Substitutions in an antibody Fv directed at a thioredoxin family protein

An exposed, aspartate-rich loop beside an arginine-bearing strand is a difficult surface to grip, because its charges and backbone groups are already well served by water and need replacement partners when buried. This site belongs to a thioredoxin family protein from Actinomycetota, and the sequence shown may be a single domain of it. Every structure and binding outcome below was computed, not measured.

Target: MEICILYFEDCPNIGLAEQRVLEVADGDPDIRIVRQRVADPDDAKAAGLHGSPTILIDGVDPFAGPDTETSWTCRVFMSADGIQGAPSTQQLREVMGL

Starting Fv: VH: QVQLVQSGGEVKKPGASVKVSCKASGYNSSLRNMSWVRQAPGQGLEWMGWINANRGETKYAQKVQGRVSMTIDTHTSTANMELRSLRSDDTAVYYCAKNGQRIEGSPSDGDMDVWGQGTTVTVSS VL: DVVMTQSPLSLPVTLGQPASISCRSSQSLLDSYGDNQLSWFQQRPGQSPRRLIYKASNRASGVPDRFSGSGSGTDFTLKISRVEAEDVGVYYCMQRLQKPYTFGGGTKVEIK

The predicted pose of the binder on its target:
Amino acid sequence: MEICILYFEDCPNIGLAEQRVLEVADGDPDIRIVRQRVADPDDAKAAGLHGSPTILIDGVDPFAGPDTETSWTCRVFMSADGIQGAPSTQQLREVMGL
Amino acid sequence: QVQLVQSGGEVKKPGASVKVSCKASGYNSSLRNMSWVRQAPGQGLEWMGWINANRGETKYAQKVQGRVSMTIDTHTSTANMELRSLRSDDTAVYYCAKNGQRIEGSPSDGDMDVWGQGTTVTVSS
Amino acid sequence: DVVMTQSPLSLPVTLGQPASISCRSSQSLLDSYGDNQLSWFQQRPGQSPRRLIYKASNRASGVPDRFSGSGSGTDFTLKISRVEAEDVGVYYCMQRLQKPYTFGGGTKVEIK
């Protein structure tokens, strides 16, 4: 399993997203973590950026819906505890099959 | 930095059981997985098994399958390895070792980057 | 199980001279991401093992640059460019491509 964290440089939520992904992975050797900076808004569509951060699990964004678009903005995630700048650890465990 | 501190050495008779504990402490001491490695006197390293508390998964080496149990108490950050039906050839130093995160391009990526000090188990008849 | 074969078993070396340790696996250690799942460990006399190299060629944090790893697939090498007195010990390779993880038999490095 590969977890790719897509982001742009000025996003305040990348640290929170990374921390939660690392907490859930917890040194699992079968989970590979990649951080990918999107430096240019023109590359956002090719990278699959749906706001920053975007979490790809084996190349697929599990938080994308039918109306999800490429976006160069800070992303929000809906959790049981309300709107947050990164997925909750519970949401991450669910989409990672943990 | 994370540190692993193991329980003290033990002398056991054949047929007994031993439980070796391994406590994680220090900064970021959360414990969700652990490997166990043993080393008989004058011998090389032998991987015994691994536990992943997040997945509820254990994997044991064939040589110890059926005699070993590994657990993690995530509340106390303590891993335990129990080896039952001890034989003289189970005399060894037993190590716990924690995996680092697998992050591409990170120098912290890798296997067993933190090791306990070892626990000597002597099985004498 | 993946069999790991190290050579030599014993390596007497003069201080300041290079040392080279070979590790061969019974199958390729290259994973689906292009990483060789091979690590090198050092065990000094009376101490716990210490990780030196991961993914065949990457030095672990705090490991001196006189240590280098190379190789791919089934053939791997650990090199010490200039052996120091503190390098005495036993060196192990280990594969983590698949469980059970397996170690090489070890190479004992001694000062001549």
């Amino acid at each position: 399993m590969e977890i790719c964290i897509l982001y742009f440089e000025d996003c305040p939520n990348i640290g929170l997203a990374e921390q939660r992904v690392l907490e859930v992975a917890d040194g699992d050797p079968d989970i590979r973590i990649v951080r990918q900076r999107v430096a240019d808004p023109d590359d956002a569509k090719a990278a699959g950026l749906h706001g920053s951060p975007t979490i790809l699990i084996d190349g697929v964004d599990p938080f994308a819906g039918p109306d999800t678009e490429t976006s160069w903005t800070c992303r929000v995630f809906m959790s049981a505890d309300g709107i947050q700048g990164a997925p909750s650890t519970q949401q991450l465990r669910e989409v990672m099959g943990l | 930095q994370v540190q692993l501190v193991q329980s003290g050495g033990e002398v056991k008779k054949p047929g007994a059981s031993v439980k070796v504990s391994c406590k994680a402490s220090g900064y970021n001491s959360s414990l969700r997985n652990m490997s166990w490695v043993r080393q008989a006197p004058g011998q090389g390293l032998e991987w015994m098994g691994w536990i992943n508390a997040n997945r509820g998964e254990t994997k044991y080496a064939q040589k110890v399958q059926g005699r070993v149990s590994m657990t993690i108490d995530t509340h106390t950050s303590t891993a335990n390895m129990e080896l039952r039906s001890l034989r003289s050839d189970d005399t060894a130093v037993y190590y716990c070792a924690k995996n680092g995160q697998r992050i591409e391009g990170s120098p912290s990526d890798g296997d067993m980057d933190v090791w306990g000090q070892g626990t000597t188990v002597t099985v004498s008849s | 199980d993946v069999v790991m074969t190290q050579s030599p078993l014993s390596l007497p070396v003069t201080l300041g001279q290079p040392a080279s340790i070979s590790c061969r696996s019974s199958q390729s250690l290259l994973d689906s991401y292009g990483d060789n799942q091979l690590s090198w460990f050092q065990q000094r006399p009376g101490q716990s093992p210490r990780r030196l190299i991961y993914k065949a060629s990457n030095r672990a944090s705090g490991v001196p640059d006189r240590f280098s790893g190379s190789g791919s697939g089934t053939d791997f090498t650990l090199k010490i460019s200039r052996v120091e007195a503190e390098d005495v010990g036993v060196y192990y390779c280990m594969q983590r491509l698949q469980k059970p993880y397996t170690f090489g038999g070890g190479t004992k490095v001694e000062i001549k």

Binder residues are marked HC (heavy chain) or LC (light chain), and unmarked residues belong to the target. Numbering is sequential along each chain. Each variant was compared with the template, the best design up to that point. The first template was the starting Fv, which had no reliably modelled pose.

(1) The predicted interface for HC Q101L (CDR-H3) with LC Y33Q (CDR-L1) was worse than that of the template. One substitution removed an amide and the other an aromatic ring, but neither design docked convincingly, so contacts could not explain the difference.

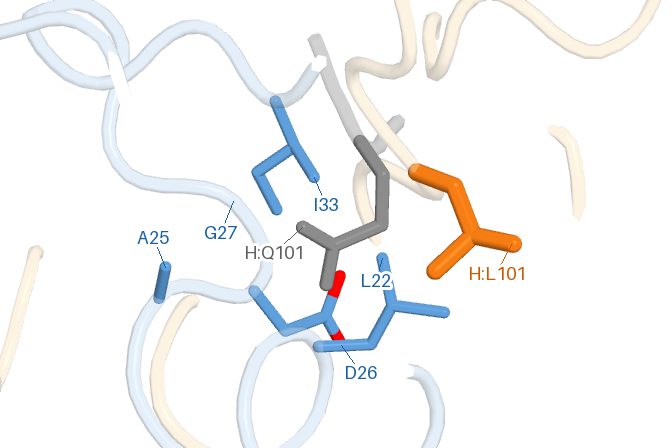
HC Q101L near target L22, D26 and G27, with the old side chain gray, the new one orange and target residues blue. In every panel, a dashed line is a polar contact in that particular model; a bond that most other predictions lack is treated as absent in the text.

(2) For HC N33Q (CDR-H1) with LC K99R (CDR-L3), the prediction was improved binding, and this variant became the template. A defined pose emerged: HC Q33 hydrogen-bonded to the D26 backbone and rested on G27, while LC R99 formed a salt bridge with D30. The longer amide and the broader guanidinium group may both have helped reach the acidic loop.

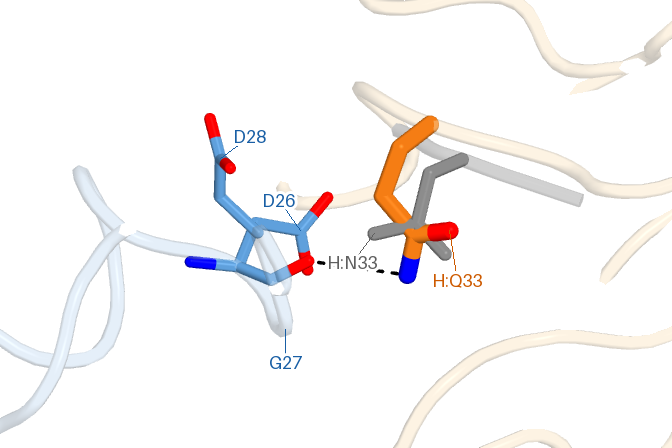
HC N33Q beside target D26, G27 and D28.

(3) Introduced into CDR-H3, HC K98R with HC E104I was a large predicted setback. HC K98 had paired with D26. HC E104 had formed a salt bridge with R32, packed on R32 and V34, and shared a backbone hydrogen bond with I33. The variant had no dependable pose, perhaps because isoleucine could not balance the charge of R32.

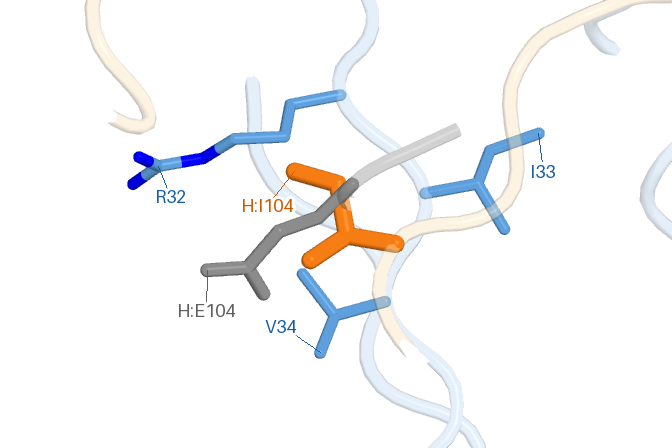
HC E104I beside target R32, I33 and V34.

(4) The modelled interface for HC R55E (CDR-H2) with HC R102Y (CDR-H3) was far worse than the template's. HC R55 had paired with D28 and lain against L98. HC R102 had hydrogen-bonded to the P29 and I33 backbone and packed on I31 and R32, despite sharing the latter's charge. Docking became uncertain, plausibly because glutamate repelled D28.

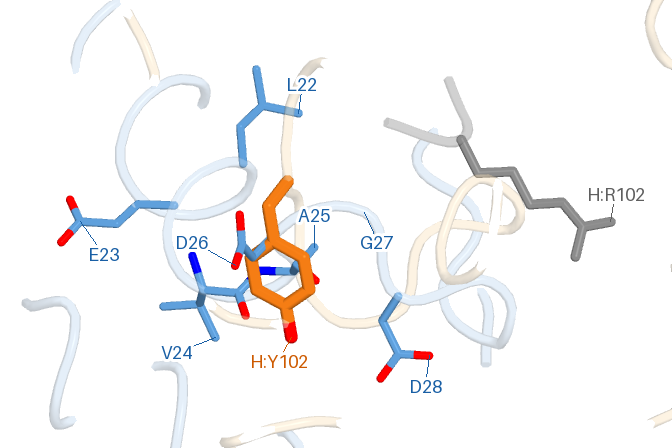
HC R102Y, laid onto the earlier pose, near target L22 to D28.

(5) For HC Q33S with HC N54A (CDR-H2), much poorer binding was predicted, with no settled pose. HC N54 had hydrogen-bonded to R93 and the V24 backbone and packed on L98. Alanine could not supply those bonds, and serine was probably too short to replace HC Q33 at the D26 backbone.

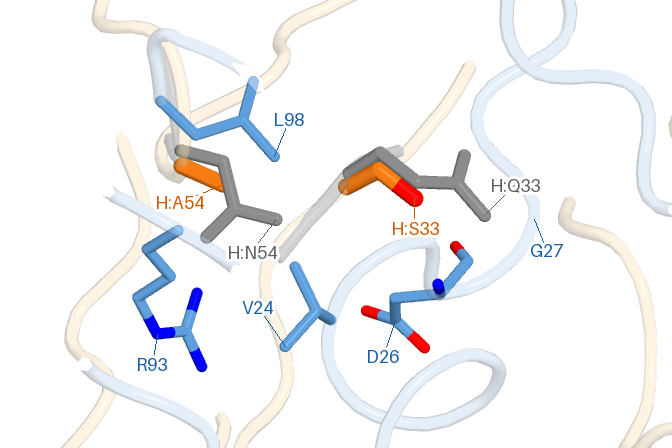
HC Q33S and HC N54A, laid onto the earlier pose, near target V24, D26 and R93.

(6) Introducing HC R55H with HC R102D was a setback for predicted binding, and the pose was lost. Histidine, shorter and mostly neutral, was a doubtful partner for D28. Aspartate removed the like-charge pairing of HC R102 with R32, but any benefit did not rescue the variant.

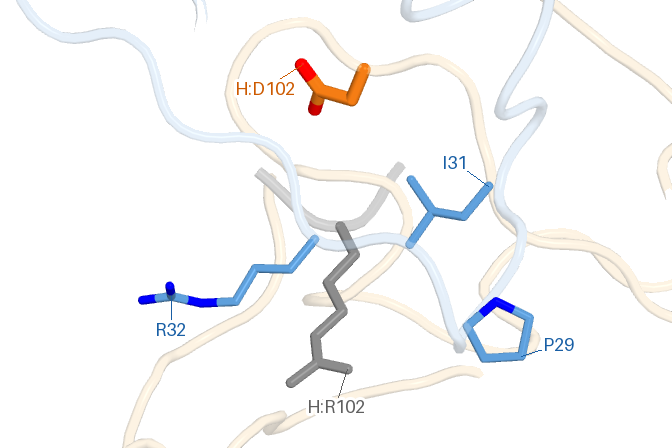
HC R102D, laid onto the earlier pose, near target P29, I31 and R32.

(7) The computed interface for HC N54M with HC Q101E was far worse than the template's, with no trustworthy pose. HC Q101 had hydrogen-bonded to the L22 and G27 backbone and packed on L22 and D26. Glutamate could not donate such bonds and probably set a negative charge beside D26, while methionine gave up the polar contacts of HC N54.

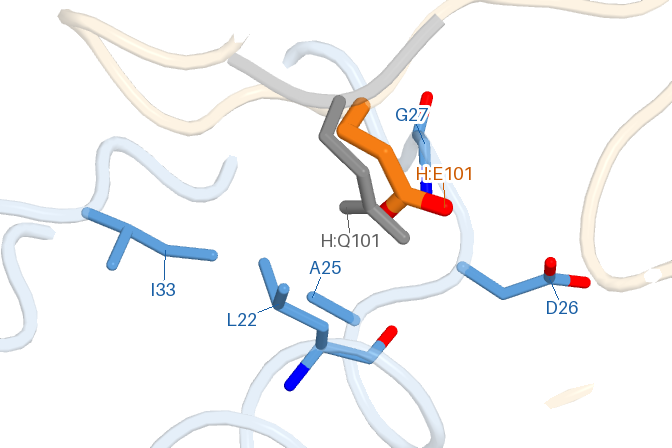
HC Q101E, laid onto the earlier pose, near target L22, D26 and G27.

(8) For HC Q33R with LC D35N (CDR-L1), the prediction was much poorer binding and no defined pose. Although arginine complemented the loop's charge, it may have been too bulky for the place HC Q33 occupied against G27. LC D35 had only grazed R32, but neutralizing it could also have weakened a favorable attraction.

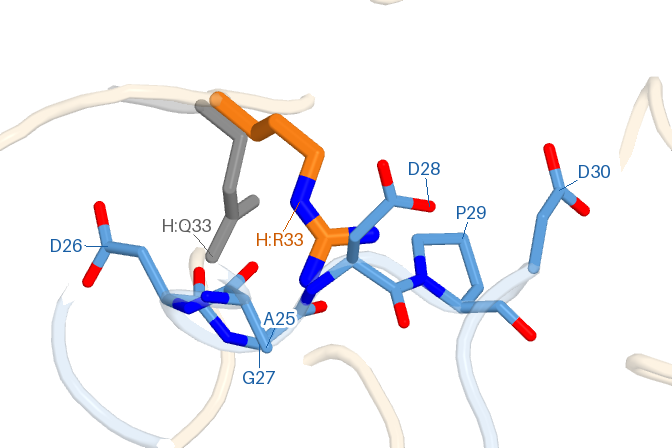
HC Q33R, laid onto the earlier pose, near target A25 to D30.

(9) Together, HC R55L and HC K98V were a large setback for modelled binding. Two cations that had paired with D28 and D26, respectively, became hydrocarbon. Leaving both carboxylates without these partners probably explained why the Fv no longer docked reliably.

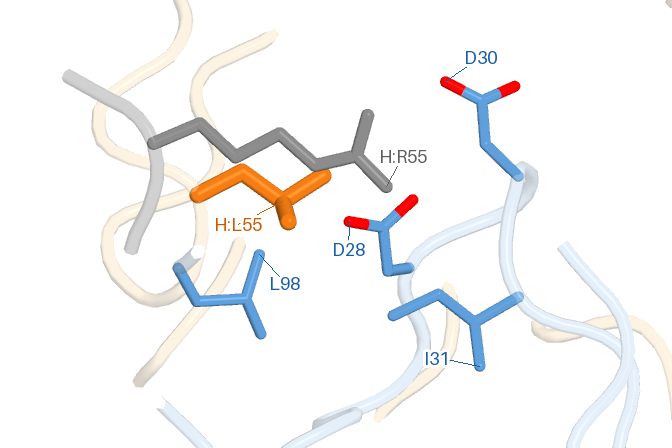
HC R55L, laid onto the earlier pose, near target D28, D30 and L98.

(10) The predicted interface for HC Q33D with LC Y33M was worse than the template's, and its pose was unresolved. Aspartate replaced a neutral hydrogen-bonding group with a charge likely to be repelled by the loop. Methionine lacked the flat ring that LC Y33 had laid against E2 and R32.

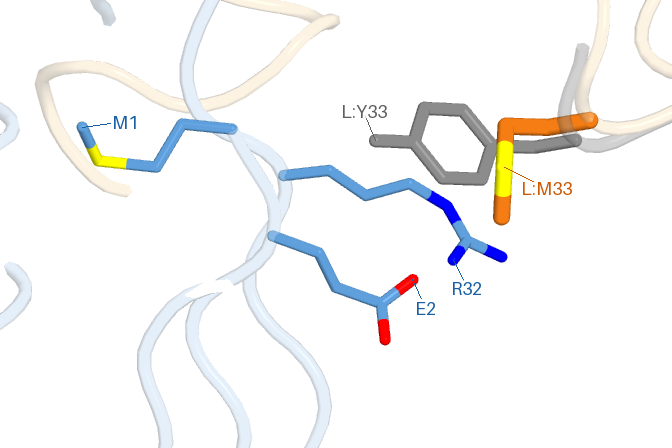
LC Y33M, laid onto the earlier pose, near target M1, E2 and R32.

(11) For HC N54L with HC R55Y, much poorer binding was expected. Neither side chain could reproduce the earlier polar contacts, with V24 and R93 or with D28, and no stable pose was found. Hydrophobic bulk near L98 was apparently no substitute.

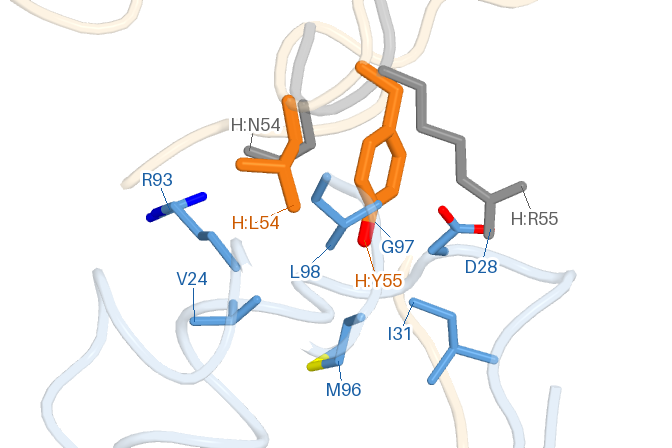
HC N54L and HC R55Y, laid onto the earlier pose, near target D28, R93 and L98.

(12) Introducing HC N54S with HC N99G (CDR-H3) improved predicted binding, and the variant became the template. Serine kept only the packing on L98, and glycine brushed G27, where HC N99 had brushed both G27 and P29. The pose shifted: HC Q33 gained contacts with the G27 backbone and D28, and HC Q101 traded its L22 contacts and D26 packing for a hydrogen bond to D26. Since the substituted residues lost contacts, the gain may have come from this reseating, perhaps eased by glycine's flexibility.

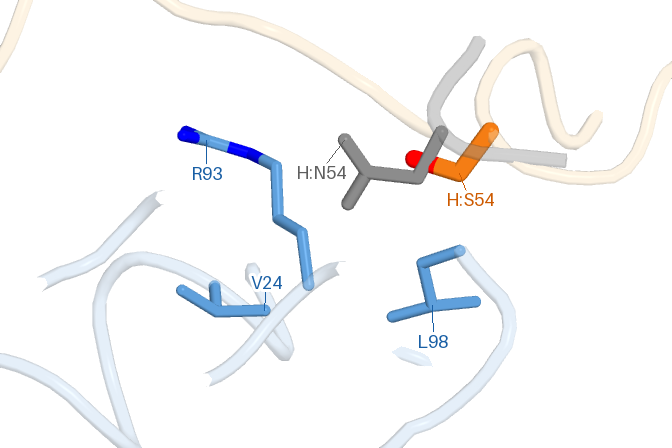
HC N54S beside target V24, R93 and L98.

(13) The modelled interface for HC S54N with HC R102T was far better than the template's, and both were carried forward. The restored asparagine hydrogen-bonded to D26, where serine had packed on L98. HC R102 had by then only skimmed L22, and threonine made no lasting contact. As the pose moved again, HC R32 left the like-charged R93 and formed a salt bridge with D26, HC Q33 packed on P29, and HC R55 bonded to the M96 backbone. Better pairing of D26 plausibly contributed, though neither substitution was tested alone.

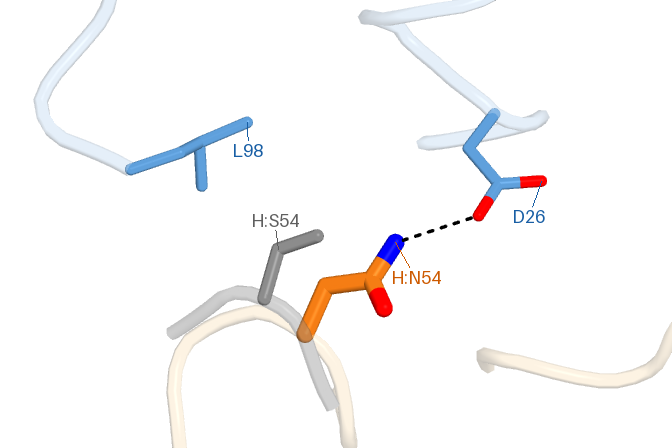
HC S54N beside target D26 and L98.

(14) For HC I103V with HC S106D, both in CDR-H3, the prediction was much poorer binding without a credible pose. HC I103 had only marginal contact with R35, whereas HC S106 had packed on R32 and hydrogen-bonded to the I33 backbone. A carboxylate probably fitted this strand edge less well than a hydroxyl.

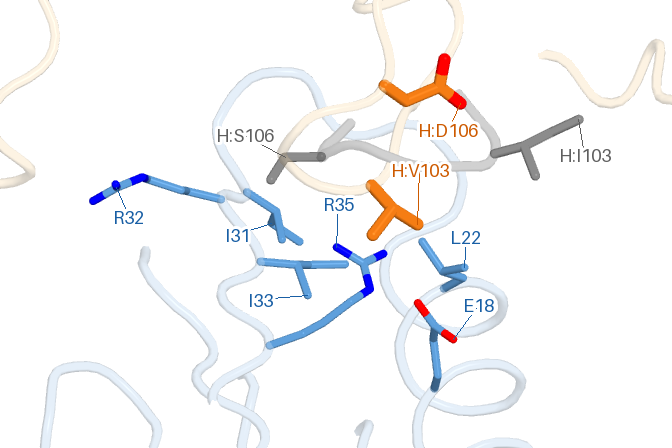
HC I103V and HC S106D, laid onto the earlier pose, near target R32, I33 and R35.

(15) In the same loop, HC S106A with HC P107F was a large predicted setback. Alanine lost the serine's contacts, and phenylalanine lay on V34, whereas proline had nestled against G27, I31 and I33. The pose shifted, breaking the HC R32 salt bridge and HC N54 hydrogen bond to D26. The compact, rigid proline may have helped hold the Fv in register.

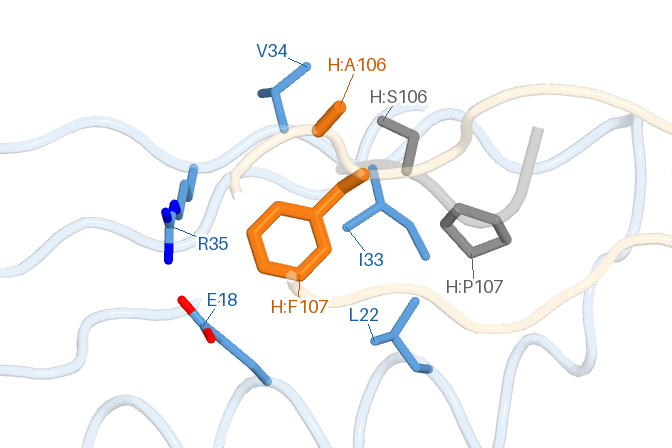
HC S106A and HC P107F near target I33, V34 and R35, with the old binder laid onto the new pose.

(16) The computed interface for HC S106G with LC Y33N was far worse than the template's. Glycine made only glancing contact with I31 and I33. Asparagine still touched R32 but lost the tyrosine's packing on E2 and hydrogen bond to D58. Both side chains were probably too small, and the displaced Fv also lost bonds to D26, R35 and M96.

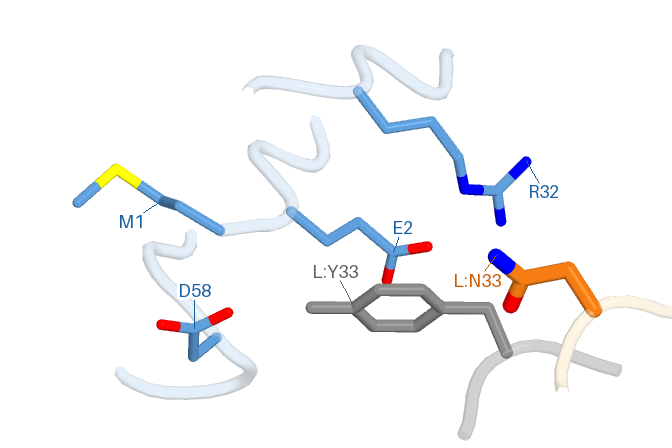
LC Y33N beside target E2, R32 and D58.

(17) For HC I103R with HC P107V, much poorer binding was predicted. Arginine gained a salt bridge with E18 but lay against the like-charged R35, and valine packed on R32 and V34, away from the proline's niche. The pose shifted, and D26 again lost its salt bridge with HC R32 and hydrogen bond with HC N54, apparently outweighing the new ion pair.

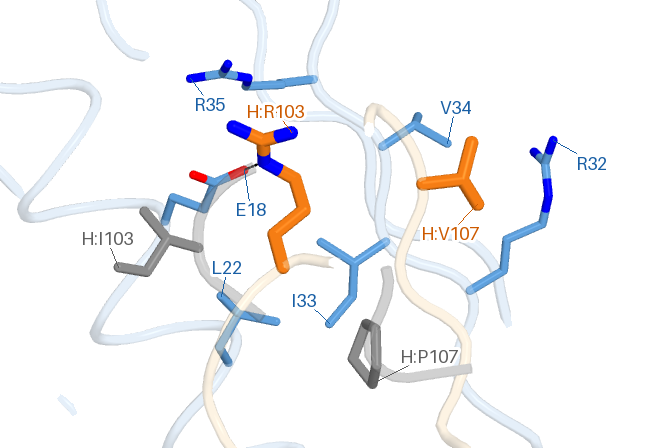
HC I103R and HC P107V near target E18, V34 and R35, with the old binder laid onto the new pose.

(18) Introduced into CDR-L1, LC Y33R with LC D35T was a large setback for modelled binding. Arginine paired with E2 but lost the bond to D58, and threonine abandoned the salt bridge LC D35 had made with R32. Target R32 thus faced a cation in place of an anion, a likely penalty, and the same two bonds to D26 were lost.

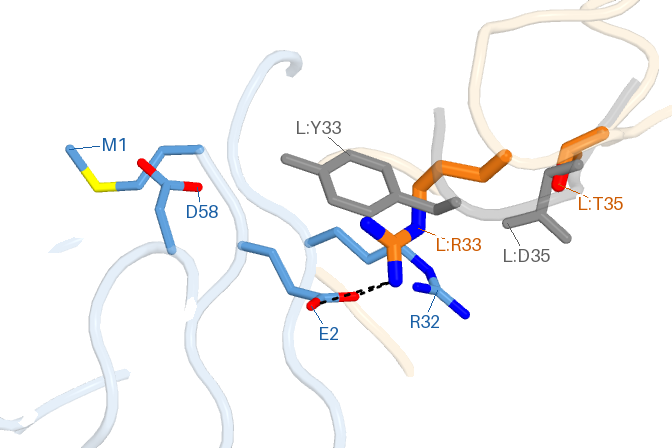
LC Y33R and LC D35T beside target E2, R32 and D58.

Variant 13 was the best design overall, carrying HC N33Q, HC N99G, HC R102T and LC K99R. Its predicted binding was far better than that of the starting Fv, although confidence in the interface was only moderate.

Final Fv: VH: QVQLVQSGGEVKKPGASVKVSCKASGYNSSLRQMSWVRQAPGQGLEWMGWINANRGETKYAQKVQGRVSMTIDTHTSTANMELRSLRSDDTAVYYCAKGGQTIEGSPSDGDMDVWGQGTTVTVSS VL: DVVMTQSPLSLPVTLGQPASISCRSSQSLLDSYGDNQLSWFQQRPGQSPRRLIYKASNRASGVPDRFSGSGSGTDFTLKISRVEAEDVGVYYCMQRLQRPYTFGGGTKVEIK

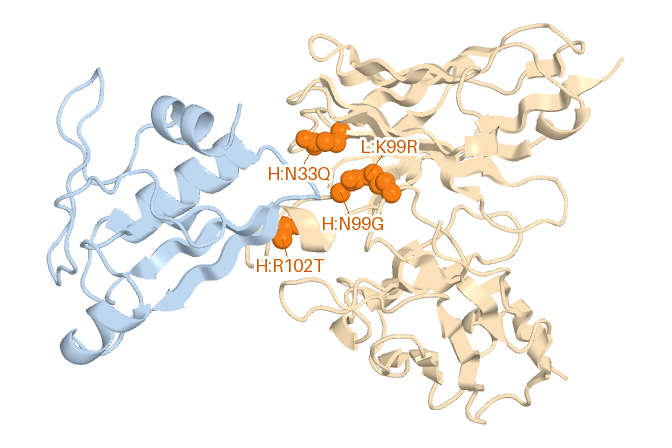
The final complex, with the target pale blue, the binder pale orange and side chains that differ from the start as orange spheres.

Because substitutions came in pairs, preferences at single positions remain inferences. On the acidic loop, the predictions favored arginines at HC 32, HC 55 and LC 99, facing D26, D28 and D30, with neutral amides between them: HC Q33 at the D26 backbone, HC N54 at D26 and HC N52 at D28. HC W50 covered P29. Along the strand, they favored a small hydroxyl at HC 106 and proline at HC 107, flanked by backbone hydrogen bonds from HC G105 and HC S108. Target R32 was best met by an aromatic ring at LC 33 and a carboxylate at LC 35. The predictions argued against adding acids or hydrocarbon in place of the loop's polar partners, placing cations beside R32 or R35, and gaining a peripheral salt bridge at the expense of the bonds to D26.